# Mutating an antibody against a Kingella gp18 domain protein

The target is a cyanophage baseplate Pam3 plug gp18 domain-containing protein from Kingella, possibly a single domain of it. The site combines several strand residues with neighbouring loops and both ends of the chain, offering hydrophobic and acidic side chains.

Target sequence: MLALTLADANDFVIEAELDGAEYALHFAWNDENSYWALGLENADGVMQFEGLRICPNVDILAGLRYLDVPQGVLFCDGEPDRMAFVDERAQMIYAGADDVFV

Starting antibody Fv: VH: EVQLVESGGGVVQPGRSLRLSCAASGFTFSDAYMHWVRQAPGKGLEWVAVIKLDGSPKYYADSVKGRFTISRDNSKSTLYLQMNNLRAEDTAVYYCARVEFSLDESTGYISWFLRYWGQGTLVTVSS VL: QSVLTQPPSVSAAPGQKVTISCSGSSSNIEDFRVSWYQQLPGTAPKLLIYDNSKRPSGIPDRFSGSKSGTSATLGITGLQTGDEADYYCGTRGADYISWVFGGGTKLTVL

Modelled complex:
């Protein structure tokens, strides 16, 4: 499993190697409705999805695996308010395809 | 076979320190959230602390915050609890526990539970 | 005071059925999955039920769990003398960080 390193900004992009492939993850804070929006680019820089609300304790990629996205489980551990990633009250976690879930 | 073995308990005077260890085997230790849970004699279970995958972040119950430090050495597959300024109310059996994740594929919900527990180590704080 | 409320004790004869309740709130039982732990005398806790109702491998089907609203229930049928233990419910805390346990229920098989 991998904890993603996030930035202290309202809008940022991180690059992550997930299951041996490179992805770009876009994080944008929605001030009006108070949530983080997620977008993902594949290795070719092609946006696979965007504007997805990050909710705690869910498989974010559920129903999206028909796209060119990682095949493991991406989830938010903790409540993702604006400062939660900076304050380490929440983390974005990736469990690879070979990681074991019950 | 998953195994968790606590050690380092004993009898100490108030204000003193102890360091507990939990030796882990049978799983990839670096992939596990690890918890300490304690049980005072004749009482229920009380959560003490958690350490997540990279050794940070670390979190503590209010009753131990500022006195206890959870840590891990992934190269030795060992979890630690440094307990400073011990009080009589810290008298308990201390368990280490490993979190396991569950994915409900029908809803996408991810949950946590304490799947594996050590046998515990007794800490007695008395004058 | 425990955030999750359990009866302090329950008892029944061998072969009978008991239920053990766990009462909480929207910030724990309603929002989070419930797990149950069995603690035999002088031993460590052992996972009995996870995800409200699922049994890990090795737990017999006479143990069952359910959840409705802010309450969870552990059911035990076909009671055996070896089932005498303390039983704890547990959930994640509202902070998504801590762990919350009930006060425990002592089961006596008479």
């Amino acid at each position: 499993m991998l904890a993603l390193t996030l930035a202290d900004a309202n809008d940022f992009v991180i690059e992550a190697e997930l299951d041996g492939a490179e992805y770009a993850l876009h994080f944008a804070w929605n001030d009006e409705n108070s949530y983080w929006a997620l977008g993902l680019e594949n290795a070719d820089g092609v946006m696979q999805f965007e504007g997805l609300r990050i909710c705690p304790n869910v498989d974010i990629l559920a129903g999206l695996r028909y796209l060119d996205v990682p095949q493991g489980v991406l989830f938010c551990d903790g409540e993702p308010d604006r400062m939660a990633f900076v304050d380490e009250r929440a983390q974005m976690i990736y469990a690879g395809a070979d990681d074991v879930f019950v | 076979e998953v195994q968790l073995v606590e050690s380092g308990g004993g009898v100490v005077q108030p204000g003193r320190s102890l360091r507990l260890s939990c030796a882990a085997s049978g799983f990839t230790f670096s992939d596990a959230y690890m918890h300490w849970v304690r049980q005072a004699p004749g009482k229920g279970l009380e959560w003490v602390a958690v350490i997540k995958l990279d050794g940070s972040p670390k979190y503590y119950a209010d009753s131990v915050k500022g006195r206890f430090t959870i840590s891990r050495d992934n190269s030795k597959s060992t979890l630690y609890l440094q307990m400073n300024n011990l009080r009589a109310e810290d008298t308990a059996v201390y368990y280490c526990a490993r979190v396991e994740f569950s994915l409900d594929e029908s809803t996408g919900y991810i949950s946590w539970f304490l799947r594996y527990w050590g046998q515990g180590t007794l800490v007695t704080v008395s004058s | 005071q425990s955030v999750l409320t359990q009866p302090p004790s329950v008892s029944a004869a061998p072969g009978q059925k008991v239920t053990i309740s766990c009462s909480g709130s929207s910030s724990n039982i309603e929002d989070f999955r419930v797990s149950w732990y069995q603690q035999l005398p002088g031993t460590a806790p052992k996972l009995l039920i996870y995800d409200n109702s699922k049994r890990p491998s090795g737990i017999p089907d006479r143990f069952s769990g359910s959840k409705s609203g802010t309450s969870a229930t552990l059911g035990i049928t076909g009671l055996q003398t070896g089932d005498e233990a303390d039983y704890y419910c547990g959930t994640r805390g509202a902070d998504y960080i801590s762990w919350v346990f009930g006060g425990g229920t002592k089961l006596t098989v008479l």

All structures and binding effects described here come from computational prediction, not from laboratory measurement. Numbering is sequential along each chain. Each design is built from and compared with the best so far, called the reference.

At the start, the third heavy-chain binding loop, CDR-H3, lies against target Phe75, Phe101 and Val102. Heavy-chain Lys52 and light-chain Arg92 form salt bridges with target Asp77.

## Heavy-chain Tyr33→Phe/Ser56→Phe/Ile110→Asp and light-chain Tyr96→Phe

Computed binding falls sharply, and the design cannot be placed reliably on the target. In the reference, heavy-chain Ile110 nestles against target Val58, Phe75 and Phe101, where burying a charged aspartate would probably be costly. Phenylalanine also lacks the hydroxyl that lets heavy-chain Tyr33 hydrogen-bond to target Asp77. The four mutations' effects cannot be separated.

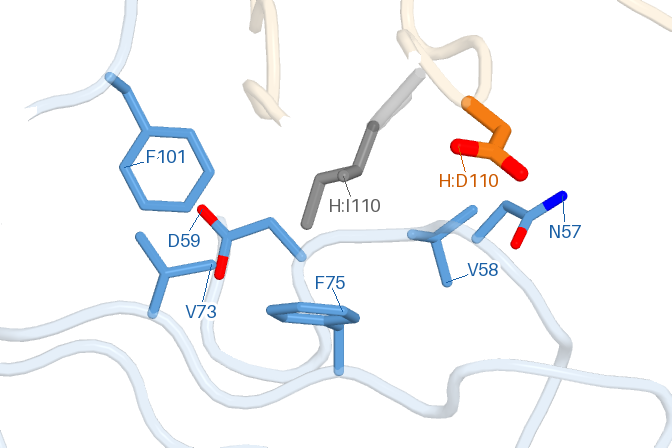
Heavy-chain Ile110→Asp laid onto the reference pose near target Val58, Phe75 and Phe101, with the old side chain gray, the new one orange and target residues blue. These views use one predicted model apiece and draw its polar contacts as dashes; the text follows the consensus of the predictions, so the two can differ.

## Heavy-chain Tyr33→Gly/Ser102→Trp/Gly108→Tyr/Trp112→Ser

This set is predicted to be harmful. Heavy-chain Tyr33 and Trp112 both touch target Asp77 in the reference, and their small replacements make no lasting contact. The new Trp102 and Tyr108 reach target Val102 and Ala62, respectively, but these gains apparently do not compensate.

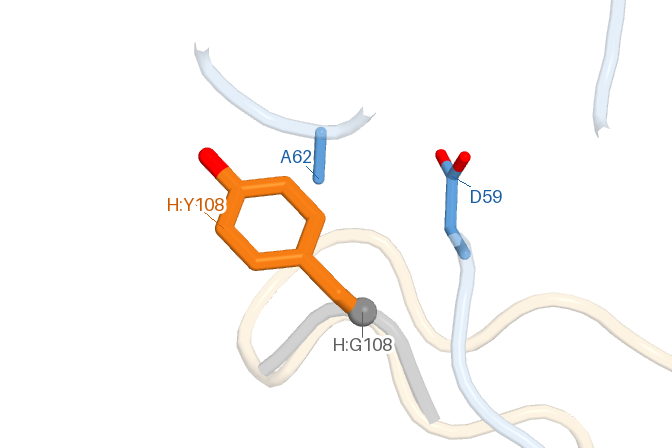
Heavy-chain Gly108→Tyr beside target Asp59 and Ala62.

## Heavy-chain Ser102→Leu/Tyr109→Phe

Computed binding is about level, so the starting design remains the reference. Heavy-chain Leu102 rests on target Phe101, which the serine only grazes, while heavy-chain Phe109 loosens the tyrosine's contact with target Asn57. A backbone hydrogen bond to target Val102 also disappears. Gains and losses may cancel.

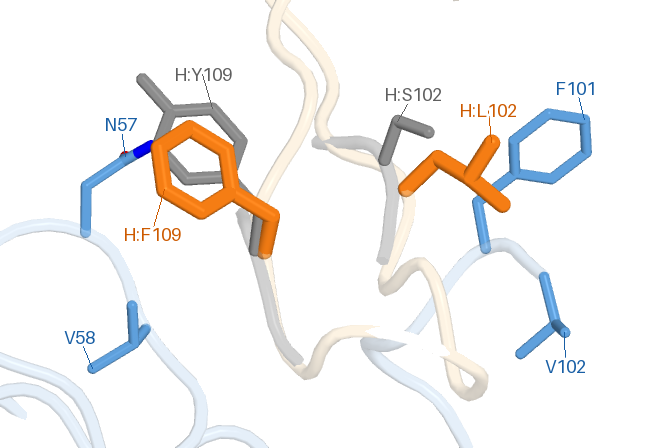
Heavy-chain Ser102→Leu/Tyr109→Phe with target Asn57, Val58, Phe101 and Val102.

## Light-chain Glu30→Gly

Computed binding goes up, and this design becomes the reference. Neither residue makes steady contact with the target, so the effect seems indirect. Elsewhere, heavy-chain Leu103 gains a backbone hydrogen bond with target Val102, and heavy-chain Trp112 now hydrogen-bonds to target Asp77 instead of leaning on it. Removing a negative charge may suit this acidic site, or glycine may let the loops settle differently.

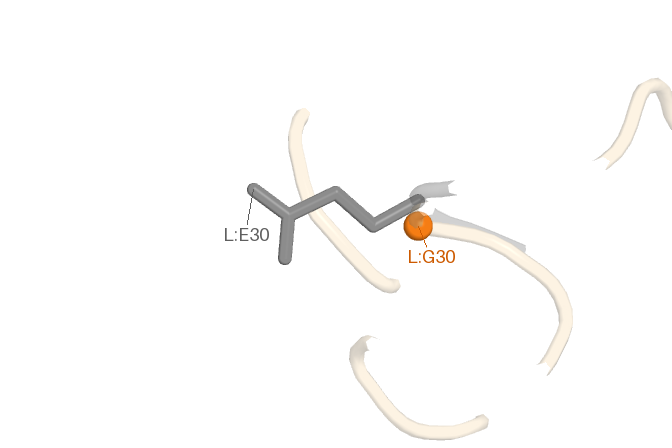
Light-chain Glu30→Gly, with no target residue close enough to draw.

## Heavy-chain Tyr59→His

The swap is predicted to be harmless, but is not kept. Histidine preserves tyrosine's hydrogen bond to the backbone of target Glu88 and adds contact with target Arg89. Either polar ring seems able to do the job.

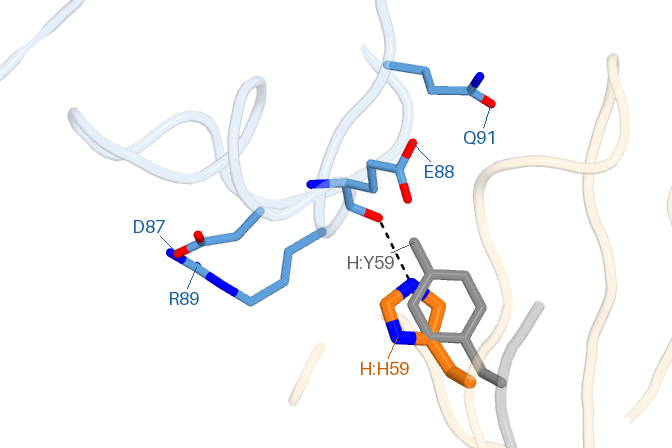
Heavy-chain Tyr59→His near target Glu88, Arg89 and Gln91.

## Heavy-chain Asp31→Lys/Pro57→Gln/Glu100→Gln/Ile110→Val

Computed binding goes down, despite attractive new contacts. Heavy-chain Lys31 forms a salt bridge with target Asp98, and the glutamines hydrogen-bond to target Gln91 and Val100. However, heavy-chain Asp31's hydrogen bond to the backbone of target Met1 is gone, and the shorter Val110 no longer reaches target Phe101. Either loss could matter, but this design isolates neither.

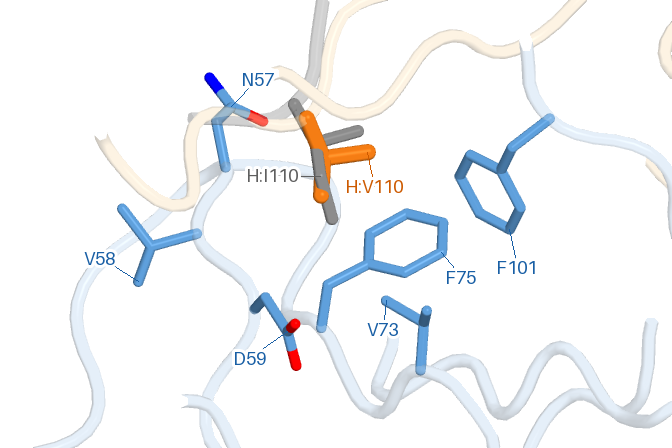
Heavy-chain Ile110→Val among target Asn57, Val58, Phe75 and Phe101.

## Heavy-chain Leu53→Tyr/Ser56→Phe

This pair is predicted to be very harmful. Heavy-chain Leu53 sits against target Met1, whereas tyrosine meets target Ala3. Phenylalanine gives up the serine's hydrogen bond to target Glu88 and finds no stable partner. Heavy-chain Asp31 and Tyr33 also lose their hydrogen bonds to target Met1 and Asp77, suggesting that the added bulk shifts this side of the interface.

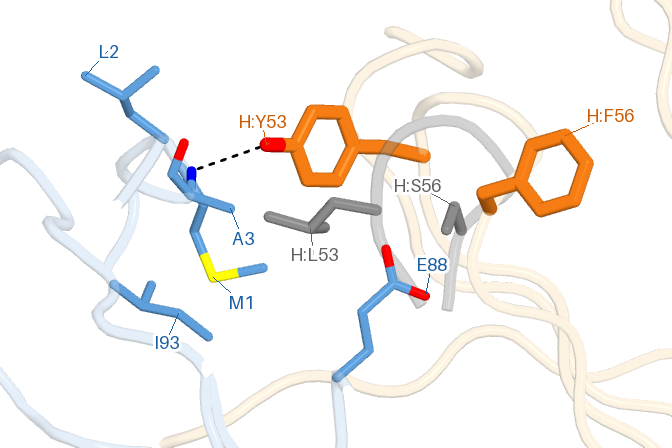
Heavy-chain Leu53→Tyr/Ser56→Phe near target Met1, Ala3 and Glu88.

## Heavy-chain Ile110→Val

Alone, this mutation leaves computed binding about unchanged, and the reference stands. Valine keeps the backbone hydrogen bond to target Asn57 and here still touches target Val58, Phe75 and Phe101. A slightly smaller hydrophobic residue appears to fit, so valine by itself is unlikely to explain the decline in the earlier design containing it.

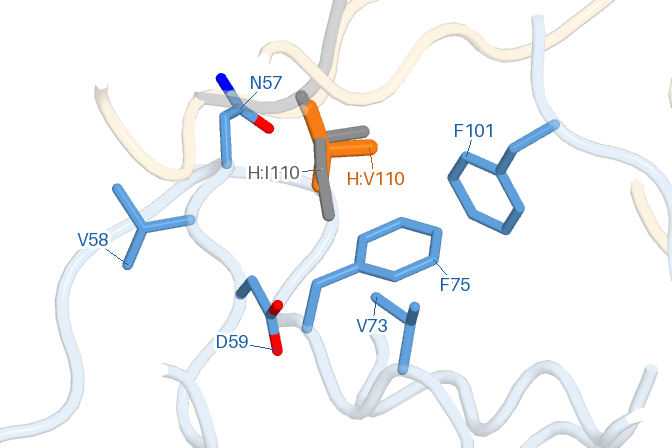
Heavy-chain Ile110→Val as a single mutation, with target Val58, Phe75 and Phe101.

## Heavy-chain Leu103→Pro/Tyr109→Leu and light-chain Phe32→Ala/Arg92→Pro

Together these lower computed binding. Heavy-chain Pro103 loses leucine's backbone hydrogen bond with target Val102, consistent with proline having no amide hydrogen to donate. Light-chain Pro92 gives up arginine's salt bridge to target Asp77 and hydrogen bond to target Asn57, which heavy-chain Leu109 now only brushes. Light-chain position 32 has no steady contact either way.

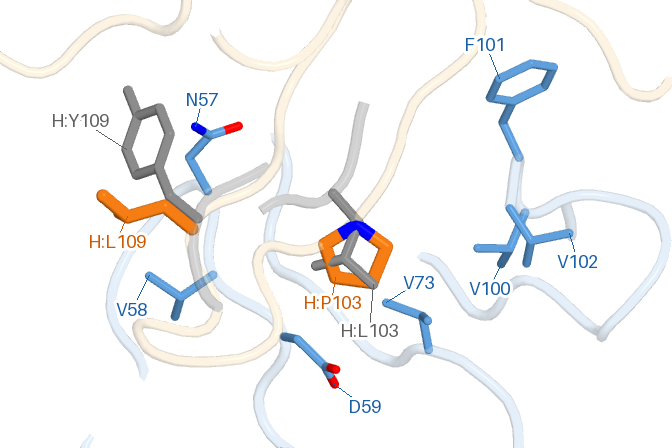
Heavy-chain Leu103→Pro/Tyr109→Leu with target Asn57, Asp59, Val100 and Val102.

## Heavy-chain Leu103→Phe/Ile110→Arg and light-chain Arg92→Glu/Tyr96→Phe

Computed binding drops steeply. Reversing the charge of light-chain Arg92 removes its salt bridge to target Asp77, and light-chain Phe96 loses tyrosine's hydrogen bond to target Glu79. Heavy-chain Arg110 forms its own salt bridge with Asp77 but leaves target Val58 and Phe101. Neither that bridge nor the broader hydrophobic contact of heavy-chain Phe103 appears to offset the losses.

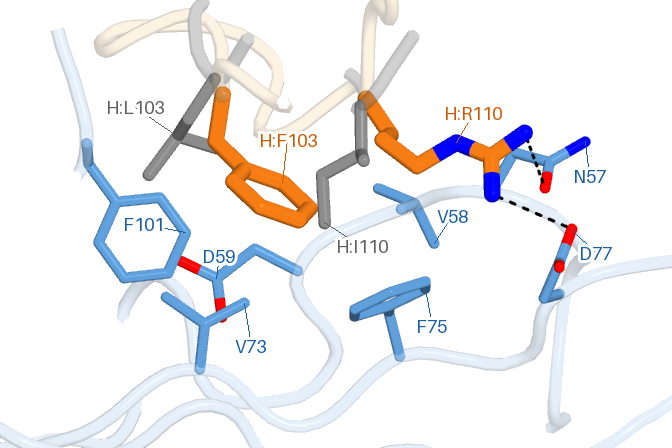
Heavy-chain Leu103→Phe/Ile110→Arg near target Phe75, Asp77 and Phe101.

## Heavy-chain Glu100→Gln and light-chain Asn52→Asp

This pair is predicted to be helpful, and both mutations enter the reference. Heavy-chain Gln100 stays against target Val102 and adds a hydrogen bond to the backbone of target Val100. Its amide can donate a hydrogen bond where charged glutamate cannot, and it removes a negative charge near the target's acidic tail. Light-chain position 52 makes no steady contact before or after, though it may contribute indirectly.

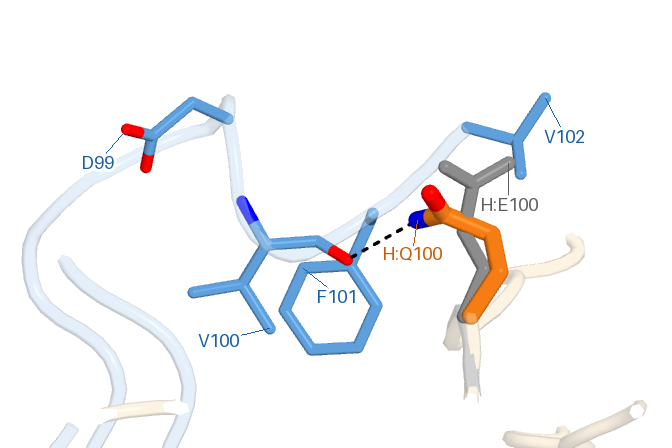
Heavy-chain Glu100→Gln beside target Asp99, Val100, Phe101 and Val102.

## Heavy-chain Gly55→Glu/Pro57→Met/Trp112→Gln and light-chain Ile97→Asn

Computed binding rises, and all four mutations are carried forward. Heavy-chain Met57 keeps proline's contact with target Gln91 and trades target Glu88 for Ala3, plausibly a better partner for a nonpolar side chain. Heavy-chain Trp112 has already lost steady contact in the reference, and glutamine just skims target Asp77. Heavy-chain Glu55 finds no regular partner, while light-chain Asn97 drops isoleucine's contact with target Arg89. These contacts only partly explain the gain.

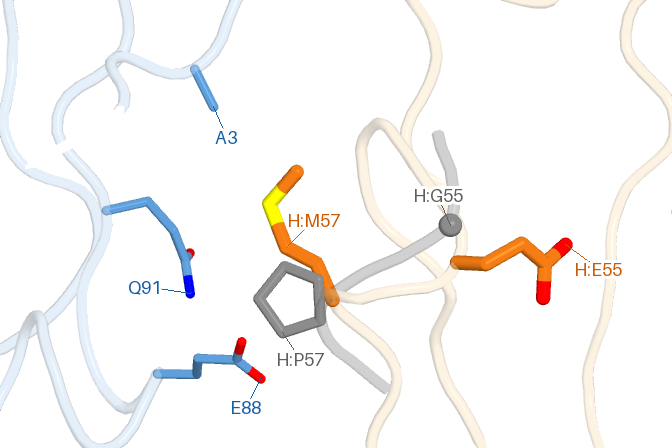
Heavy-chain Gly55→Glu/Pro57→Met with target Ala3, Glu88 and Gln91.

## Heavy-chain Leu53→His/Tyr59→Trp/Phe101→Asp/Ser102→Gly

This combination is predicted to be strongly harmful, and it yields no dependable pose. In the reference, heavy-chain Phe101 lies among target Met1, Phe75, Val100 and Phe101, while heavy-chain Leu53 covers target Met1, Leu2 and Ile93. Making both polar or charged probably undermines this hydrophobic cluster, although the other mutations may share the blame.

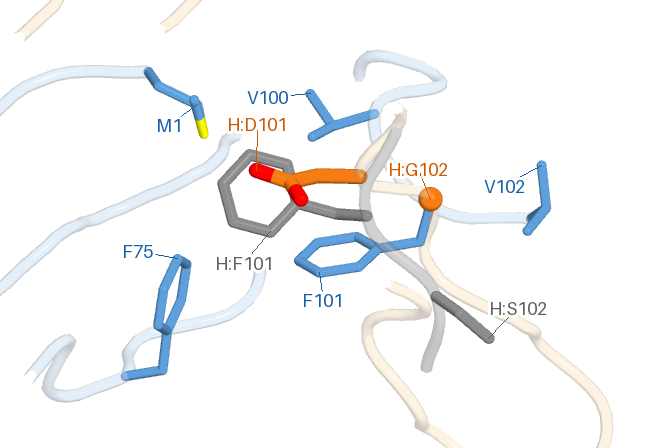
Heavy-chain Phe101→Asp/Ser102→Gly laid onto the reference pose near target Met1, Phe75 and Phe101.

## Heavy-chain Ser56→Lys

Computed binding hardly moves, and the reference keeps serine. Both residues only graze target Glu88. A positive charge at the edge of the site seems to offer little when no salt bridge forms.

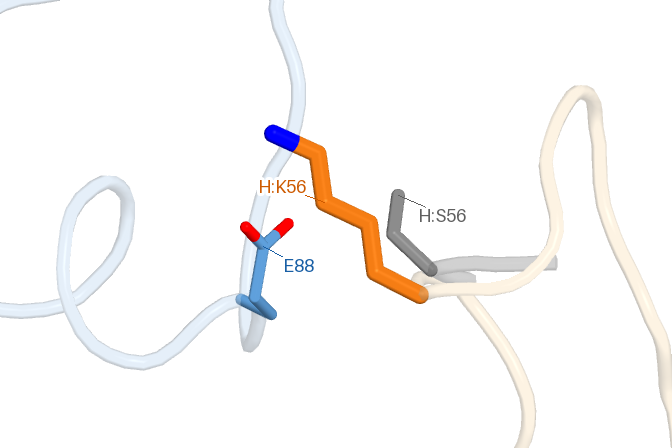
Heavy-chain Ser56→Lys near target Glu88.

## Heavy-chain Phe101→Asp/Leu103→Ile/Gly108→Pro/Tyr109→Val

Computed binding goes down by a wide margin. Heavy-chain Asp101 keeps the backbone hydrogen bond to target Val102 but loses the ring's contacts with target Met1, Phe75 and Val100. Heavy-chain Ile103 lacks leucine's backbone bond to Val102, and Val109 only skims target Asn57. Heavy-chain Pro108 retains its backbone bond to target Asp59 and adds contact with target Ala62. Losing the aromatic ring is a plausible cause, though it is never tested alone.

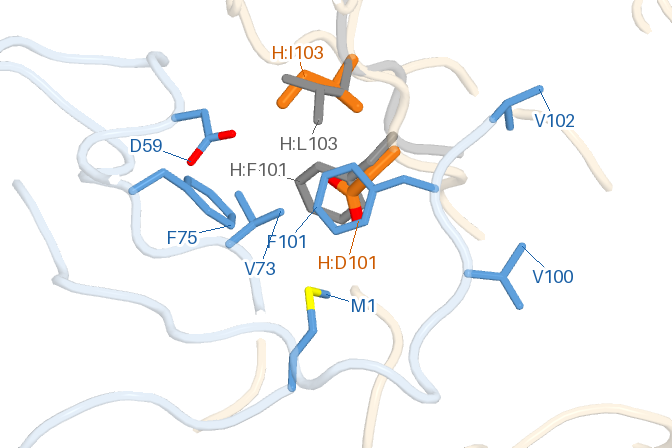
Heavy-chain Phe101→Asp/Leu103→Ile with target Met1, Phe75, Phe101 and Val102.

## The final design

The best design carries heavy-chain Gly55→Glu/Pro57→Met/Glu100→Gln/Trp112→Gln and light-chain Glu30→Gly/Asn52→Asp/Ile97→Asn. Its computed binding is far better than the starting antibody's, and its interface is confidently predicted.

Final sequence: VH: EVQLVESGGGVVQPGRSLRLSCAASGFTFSDAYMHWVRQAPGKGLEWVAVIKLDESMKYYADSVKGRFTISRDNSKSTLYLQMNNLRAEDTAVYYCARVQFSLDESTGYISQFLRYWGQGTLVTVSS VL: QSVLTQPPSVSAAPGQKVTISCSGSSSNIGDFRVSWYQQLPGTAPKLLIYDDSKRPSGIPDRFSGSKSGTSATLGITGLQTGDEADYYCGTRGADYNSWVFGGGTKLTVL

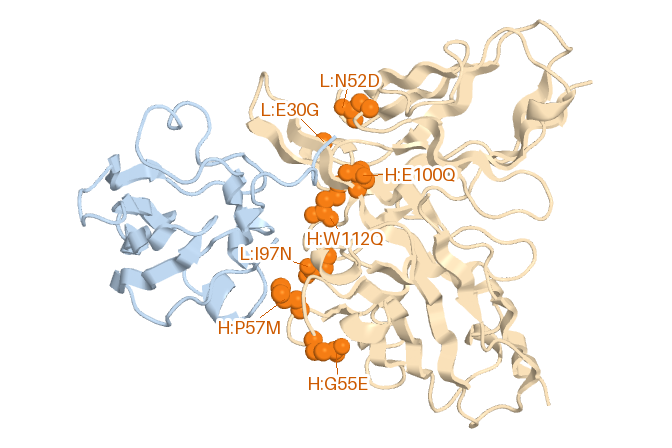
The final complex, with the target pale blue, the antibody pale orange and side chains that differ from the start as orange spheres.

## What this target wants from a binder

The predictions favor a hydrophobic centre: an aromatic ring at heavy-chain 101 and isoleucine or valine at heavy-chain 110, both against target Phe75 and Phe101, with heavy-chain Leu53 covering target Met1. Backbone hydrogen bonds tie CDR-H3 to target Asn57, Asp59 and Val102.

Around that centre, they favor well-placed polar groups. Target Asp77 takes positive charges from heavy-chain Lys52 and light-chain Arg92, plus a hydrogen bond from heavy-chain Tyr33. Light-chain Tyr96 hydrogen-bonds to target Glu79. A neutral amide at heavy-chain 100 and methionine at heavy-chain 57 belong to improved combinations, while only light-chain Glu30→Gly raises computed binding as a single mutation.

The predictions disfavor designs that put charge at heavy-chain 101 or 110, replace light-chain Arg92, or add large rings at both heavy-chain 53 and 56. Those warnings all come from grouped mutations. New contacts also deserve caution, since a design can gain a salt bridge and still lose computed binding.